Designing a nanobody against a Halobacteriales peptidyl-tRNA hydrolase

A phenylalanine sits on one helix of the target, its greasy ring flanked by acidic side chains. The target is peptidyl-tRNA hydrolase from Halobacteriales, and the binder is a nanobody.

Target sequence: MKQAIVARSDIGMGEGKLAAQVAHASLMAYEDADRQATSEWKGQGQKKVVLAAAGEDALFRLADDAERKGLPNAIVRDAGHTQLDPGTVTALAVGPAADDRIDAVTGDLSLY

Starting nanobody: EVQLVESGGGLVQAGGSLRLSCVASGITVDTSLLAWYRQPPGNERDWVATIYNRRILYADSVKGRFTVSRDNAKNTLYLQMNSLEPEDTATYYCWDYFNKIWGQGTLVTVSS

Co-folded model of the target and the binder:
């Protein structure tokens, strides 16, 4: 099992901001998942991969695909405490779920 | 509590037009990540369009025929559907990505 976190690579997030947005996305997608899936994932070590995508449009398409496949997912937006515009969509998390189900949505993306 | 209520569905002949409404409560349509989906009889839900900030994305099958808009004063999301085809026959839903809330849907039937 794994969770894939897709972070915007086109908006110049600093390392600390990226880390915070990835952490928010992971937690929000965890809250979207059922208890059986989250318990299994935690028992296996909570595997996460951080992937890159450019543009909000890419994240919306991936979120739509995850939702259509019945996968836990969450979109994260910036609260406006940085150089980014308030409400900027920064990341999407998908899962936790079986690796092949996650790969069906995010398998073509590169590591961040 | 967040609630979305669709209306404006009905029977229309091919080539006709129809405008759907999605009235929201518990959220502000201006700052929400909202979408239109549709479910043809006996089929899975299909993505139609998404609106966030000033960005609107359309599925290829509806691009150029459908237009999304919103009225912040009425807290309402609209779907203007032109040049309707029998393949557009479906129950249309609005969706809030952040709260994970579906409306109850409104039926559109396009007769040939």
């Amino acid at each position: 099992m794994k969770q894939a976190i897709v972070a915007r690579s086109d908006i110049g997030m600093g390392e600390g901001k990226l880390a915070a947005q990835v952490a928010h996305a992971s937690l929000m997608a965890y809250e979207d998942a059922d208890r059986q899936a989250t318990s299994e994932w935690k028992g296996q070590g909570q595997k996460k991969v951080v992937l890159a995508a450019a543009g909000e449009d890419a994240l919306f398409r991936l979120a739509d695909d995850a939702e259509r496949k019945g996968l836990p997912n969450a979109i994260v937006r910036d609260a406006g405490h940085t150089q980014l515009d308030p409400g900027t969509v920064t990341a999407l998390a998908v899962g936790p779920a079986a690796d092949d189900r996650i790969d069906a949505v995010t398998g073509d993306l590169s590591l961040y | 509590e967040v609630q979305l209520v669709e209306s404006g569905g009905g029977l229309v002949q091919a080539g006709g037009s129809l405008r759907l409404s999605c009235v929201a409560s518990g959220i502000t349509v201006d700052t929400s990540l909202l979408a239109w989906y549709r479910q043809p009889p006996g089929n899975e839900r299909d993505w139609v369009a998404t609106i966030y900030n000033r960005r609107i994305l359309y599925a290829d099958s509806v691009k150029g025929r459908f237009t999304v808009s919103r009225d912040n004063a009425k807290n309402t999301l609209y779907l203007q559907m032109n040049s309707l085809e029998p393949e557009d026959t479906a129950t249309y839903y609005c969706w809030d990505y952040f709260n994970k809330i579906w409306g109850q849907g409104t039926l559109v039937t396009v007769s040939s």

That phenylalanine is Phe60. Glu56, Asp57, Asp64 and Glu67 run along the same helix, beside a strand carrying Asn73, Ile75 and Arg77 and a loop from Pro86 to Val89. Residues are numbered sequentially along each chain, not by an antibody scheme. Nothing here was measured: every structure and outcome is a computed prediction. Each variant makes one substitution in the working design, meaning the best design so far, and is compared with it.

1. Tyr97Arg changes a CDR3 residue that rests against the target's Ala63. Predicted affinity rises, and the variant becomes the working design. Arg97 keeps that contact, reaches Ile75, forms a salt bridge with Asp64 and hydrogen-bonds to Asn73, while the binder's Tyr52 gains contact with target Glu56. Arginine probably suits this spot because its long stem can lie on nonpolar surface while its charged tip meets the acidic helix.

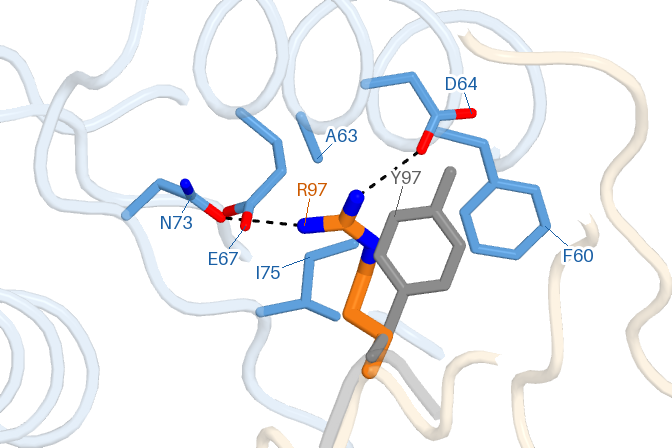
Tyr97Arg, with the old side chain in gray, the new one in orange and target residues including Ala63, Asp64, Asn73 and Ile75 in blue. These views use one predicted model apiece and draw its polar contacts as dashes; the text counts only contacts that most of the models share.

2. Tyr52Phe removes the hydroxyl from a CDR2 tyrosine that touches target Glu56, Phe60 and Val89 and hydrogen-bonds to the backbone of Gly87. The variant underperforms in silico, so tyrosine stays. The ring keeps its packing partners, which points to the missing hydrogen bond as the cost.

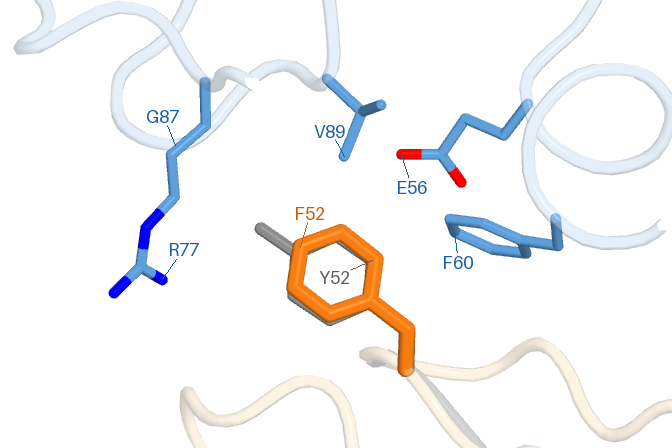
Tyr52Phe beside target Glu56, Phe60, Gly87 and Val89.

3. Phe98Leu replaces a CDR3 ring that lies against target Arg77. Predicted affinity falls, and Phe98 is retained. Leucine still touches Arg77, and the binder's Tyr52 now does too, so the contacts alone do not explain the result. A flat aromatic face may simply be a better partner for arginine's charged group.

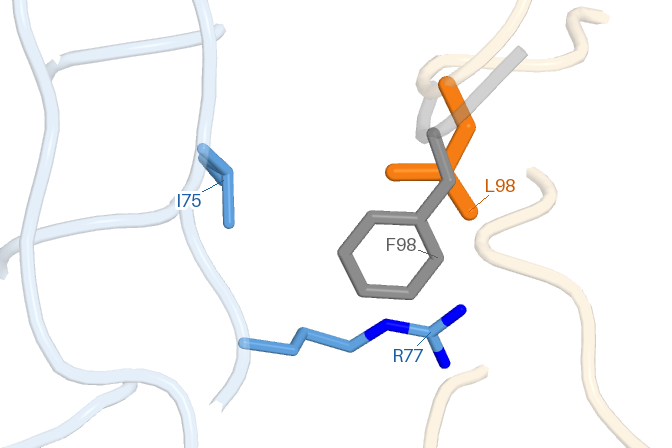
Phe98Leu with target Ile75 and Arg77.

4. Lys100Tyr alters a CDR3 lysine that forms salt bridges with target Asp32 and Glu67 and hydrogen-bonds to the backbone and side chain of Asn73. Predicted affinity falls sharply, and the variant is set aside. The model can no longer place the nanobody reliably. A bulky, neutral ring presumably cannot stand in for a compact positive tip among these oxygen atoms.

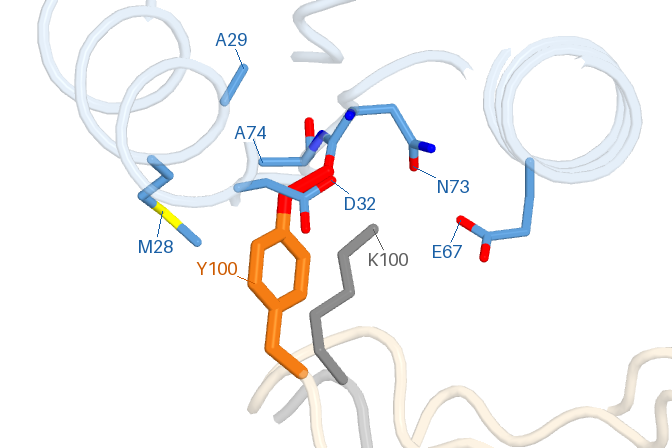
Lys100Tyr among target residues including Asp32, Glu67 and Asn73.

5. Thr50Ser takes a methyl group from a CDR2 residue that hydrogen-bonds to target Asp64. This variant underperforms in silico, leaving threonine in place. Serine only grazes Asp64, and the binder's Leu33 loses contact with target Ile75. Threonine's branch likely helps aim the hydroxyl at its partner.

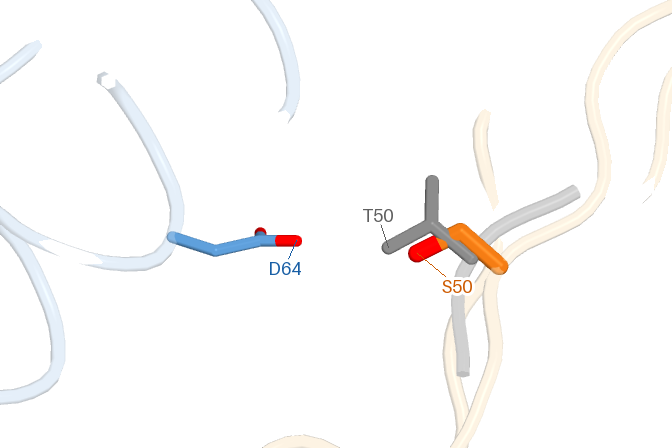
Thr50Ser next to target Asp64.

6. Lys100Ala shortens the lysine that links target Asp32, Glu67 and Asn73 to a methyl group. The result is a large fall in predicted affinity, and Lys100 stays. No dependable binding pose emerges. Since alanine adds no bulk, the loss of lysine's own interactions seems sufficient to unsettle the interface.

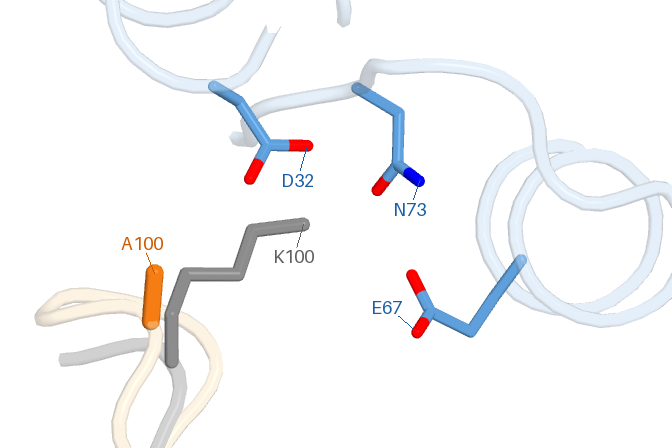
Lys100Ala with target Asp32, Glu67 and Asn73.

7. Lys100Leu puts a medium-sized nonpolar side chain where lysine meets the same polar cluster. Predicted affinity falls, though less steeply than with tyrosine or alanine, and the working design is unchanged. Leucine leans on target Asp32 without making polar bonds, and the binder's Arg97 loses contact with target Ile75. Leucine may mimic lysine's stem, but it cannot supply the charge.

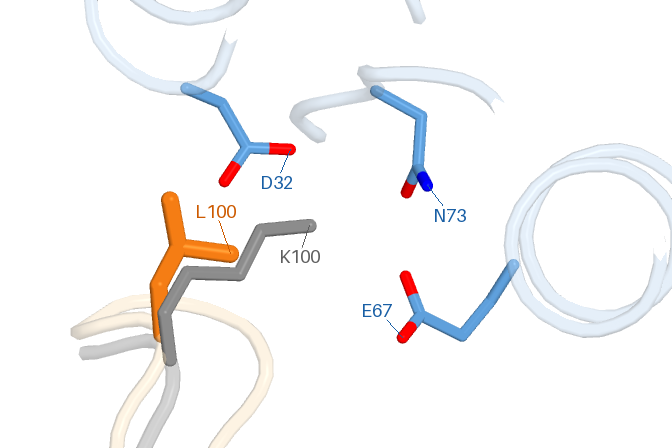
Lys100Leu with target Asp32, Glu67 and Asn73.

8. Arg97Asp reverses the charge of the residue that pairs with target Asp64 and contacts Ala63, Asn73 and Ile75. In silico it underperforms by a wide margin, so Arg97 remains. The placement of the nanobody becomes uncertain. Aspartate is probably too short to make arginine's contacts, and nearby Asp64 and Glu67 on the target would be expected to repel it.

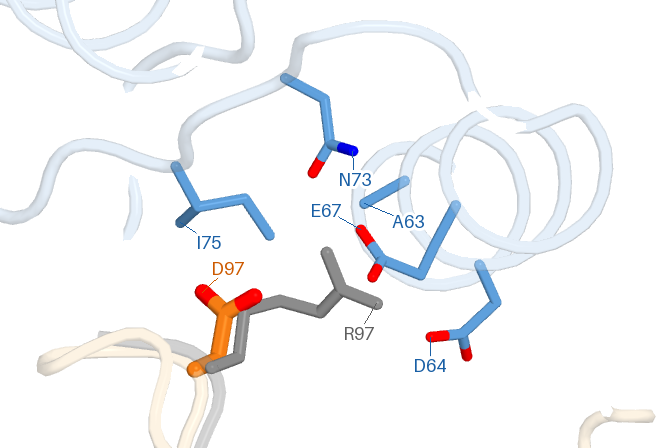
Arg97Asp laid onto the working design's pose, with target Ala63, Asp64, Glu67, Asn73 and Ile75.

9. Tyr52Ser keeps a hydroxyl but removes the ring from the residue that touches target Glu56, Phe60 and Val89 and bonds to the Gly87 backbone. Predicted affinity falls steeply, and tyrosine is kept. The model finds no trustworthy pose. Compared with Tyr52Phe, this suggests that the ring matters both for packing and for carrying the hydroxyl out to the loop.

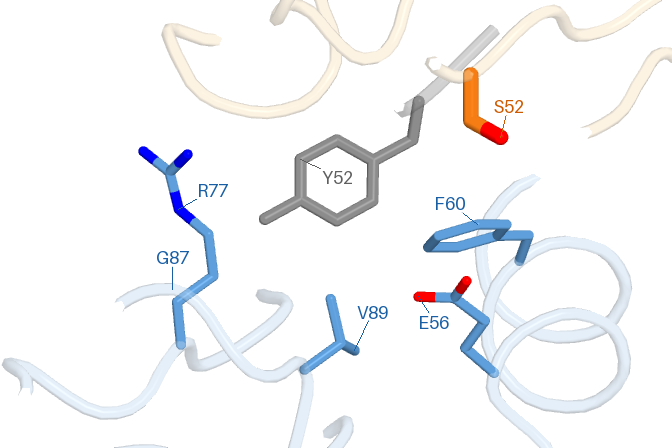
Tyr52Ser beside target Glu56, Phe60, Gly87 and Val89.

10. Asn53Arg lengthens a CDR2 residue that has no consistent contact with the target. The variant outperforms the working design in silico and replaces it. Arg53 hydrogen-bonds to the backbone of target Pro86, while the binder's Tyr52 gives up its contact with Glu56. The added reach toward the loop may account for the gain.

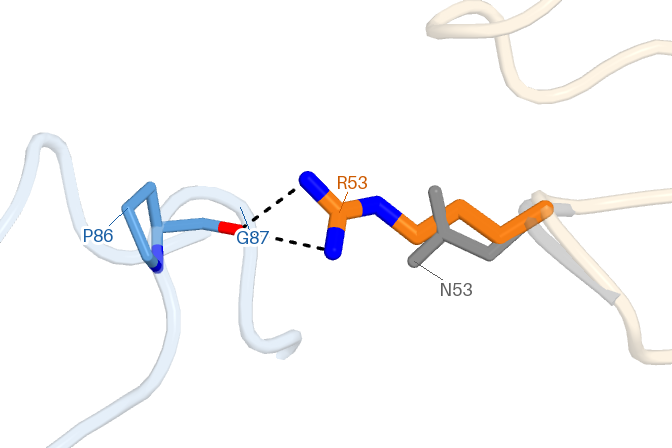
Asn53Arg near target Pro86 and Gly87.

11. Leu33Ala trims a CDR1 side chain that presses on target Phe60 and Ile75. Predicted affinity rises, and the substitution is carried forward. Ala33 touches only Phe60. Elsewhere on the binder, Arg97 gains contact with target Phe60 and Tyr52 regains Glu56, while Leu57 leaves Phe60 and the Thr31 backbone loses its hydrogen bond to Arg77. A smaller residue plausibly lets its neighbours settle more comfortably around the target's ring.

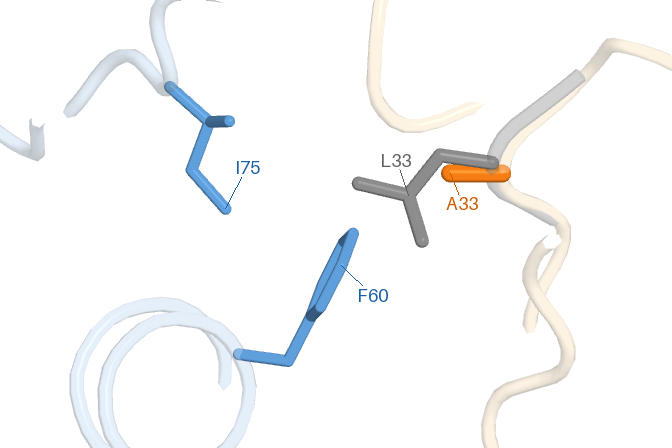
Leu33Ala with target Phe60 and Ile75.

12. Arg55Leu replaces a CDR2 arginine that forms a salt bridge with target Asp57. It outperforms in silico and becomes the working design. Leu55 lies against Glu56, Asp57 and Phe60. Exposed salt bridges often contribute little because water competes for both charges, so covering more of Phe60 is likely the better trade.

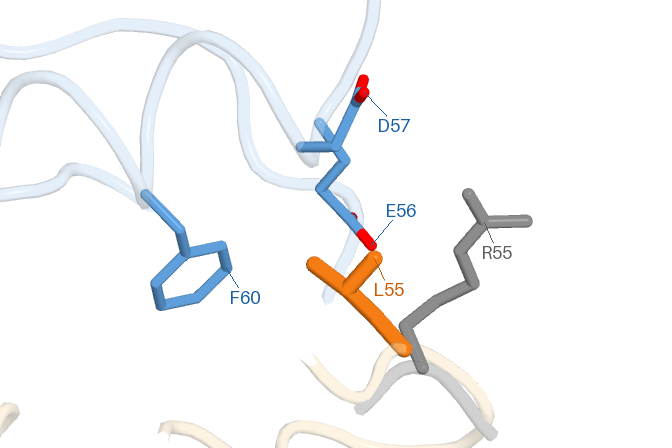
Arg55Leu against target Glu56, Asp57 and Phe60.

13. Thr31Asp adds a negative charge at a CDR1 position that only brushes target Arg77. Predicted affinity is essentially unchanged, and Thr31 stays. Aspartate also makes only glancing contact, with no salt bridge, although the binder's Arg53 now touches target Gly87. The opposite charges seem too loosely positioned to help.

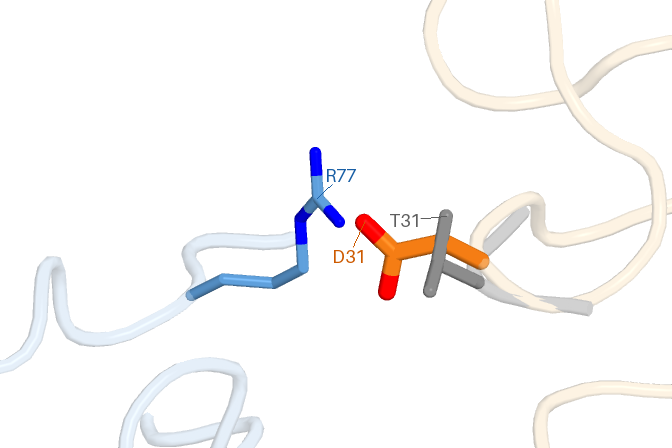
Thr31Asp near target Arg77.

14. Ala33Trp places the largest side chain where alanine touches target Phe60. The variant underperforms heavily in silico and is dropped. Tryptophan reaches Phe60, Ala63 and Ile75, but the nanobody shifts. Its Trp47 trades target Asp64 for Arg68, and its Tyr52 loses the hydrogen bond to Gly87. New packing of binder Thr50 on Asp64 and Leu55 on Arg61 does not compensate. The bulk probably levers the interface out of register.

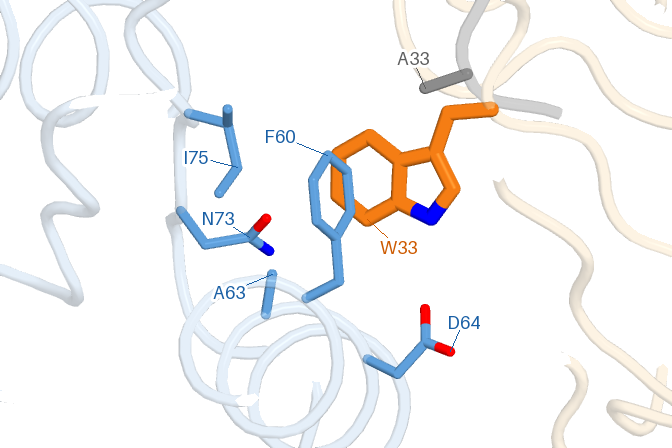
Ala33Trp among target Phe60, Ala63, Asp64, Asn73 and Ile75.

15. Arg53Pro changes a residue that by now only skims target Glu56 and the loop from Pro86 to Thr88. Predicted affinity falls greatly, so arginine is kept. Proline makes no lasting contact, and the binder moves: its Ala33 leaves target Phe60, its Trp47 swaps Asp64 for Arg68, and its Tyr52 now bonds to Asp64. Asparagine also lacked steady contact here, so the likelier cause is proline's rigid backbone distorting CDR2.

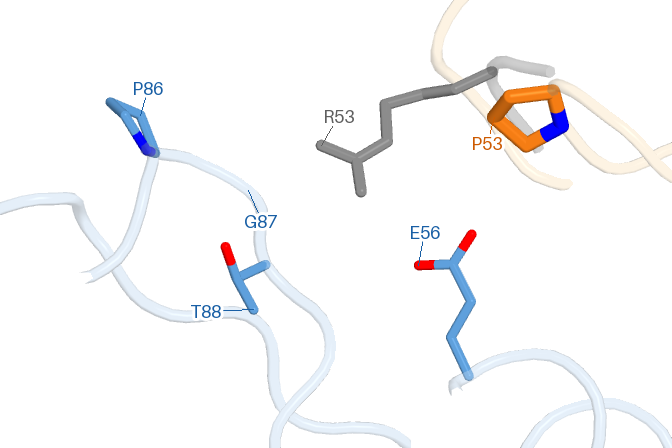
Arg53Pro with target Glu56, Pro86, Gly87 and Thr88.

16. Ser32Thr adds a methyl group to a CDR1 residue with no regular target partner. Predicted affinity holds about level, and serine stays. Threonine finds no partner either, which probably explains the tolerance. The binder's Thr31 backbone and Tyr52 pick up contacts with target Arg77, without evident benefit.

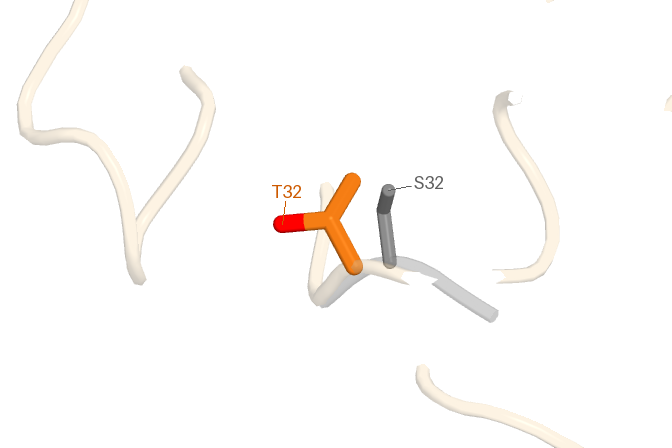
Ser32Thr, with no target residue close enough to be drawn.

The best design overall is variant 12, which combines Leu33Ala, Asn53Arg, Arg55Leu and Tyr97Arg. It far outperforms the starting nanobody in silico, and its interface is modelled with confidence.

Final nanobody: EVQLVESGGGLVQAGGSLRLSCVASGITVDTSALAWYRQPPGNERDWVATIYRRLILYADSVKGRFTVSRDNAKNTLYLQMNSLEPEDTATYYCWDRFNKIWGQGTLVTVSS

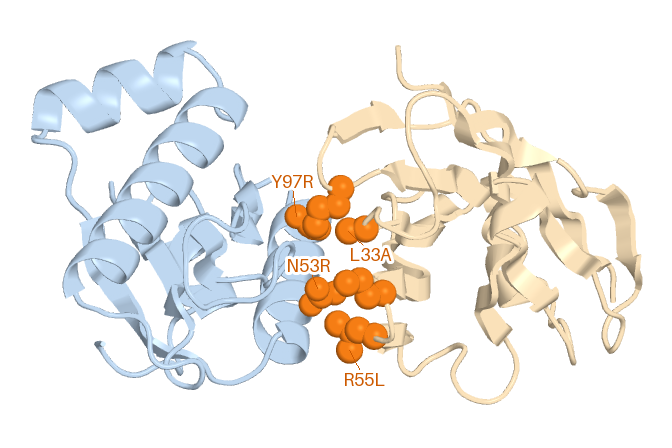
The final complex, with the target in pale blue, the binder in pale orange and side chains that differ from the start as orange spheres.

The predictions favor a binder that answers this target's acids with well-placed positive charges in CDR3: Arg97 for target Asp64, and Lys100 for Asp32 and Glu67, with both also bonding to Asn73. The binder's Thr50 and framework Trp47 add hydrogen bonds to Asp64, and an aromatic residue at binder position 98 is preferred to leucine against target Arg77.

Around target Phe60, the predictions favor close nonpolar packing without crowding. On the binder that means a small residue at 33, leucine rather than arginine at 55, and tyrosine at 52, whose ring meets Phe60 and Val89 while its hydroxyl reaches the Gly87 backbone. Arginine is preferred at 53, although its contact with the target loop is light, and positions 31 and 32 are indifferent to the substitutions tried.

The changes to avoid, on these predictions, are removing the charge at binder position 100, reversing it at 97, stripping the ring or hydroxyl from 52, losing the methyl at 50, adding bulk at 33 and placing proline at 53.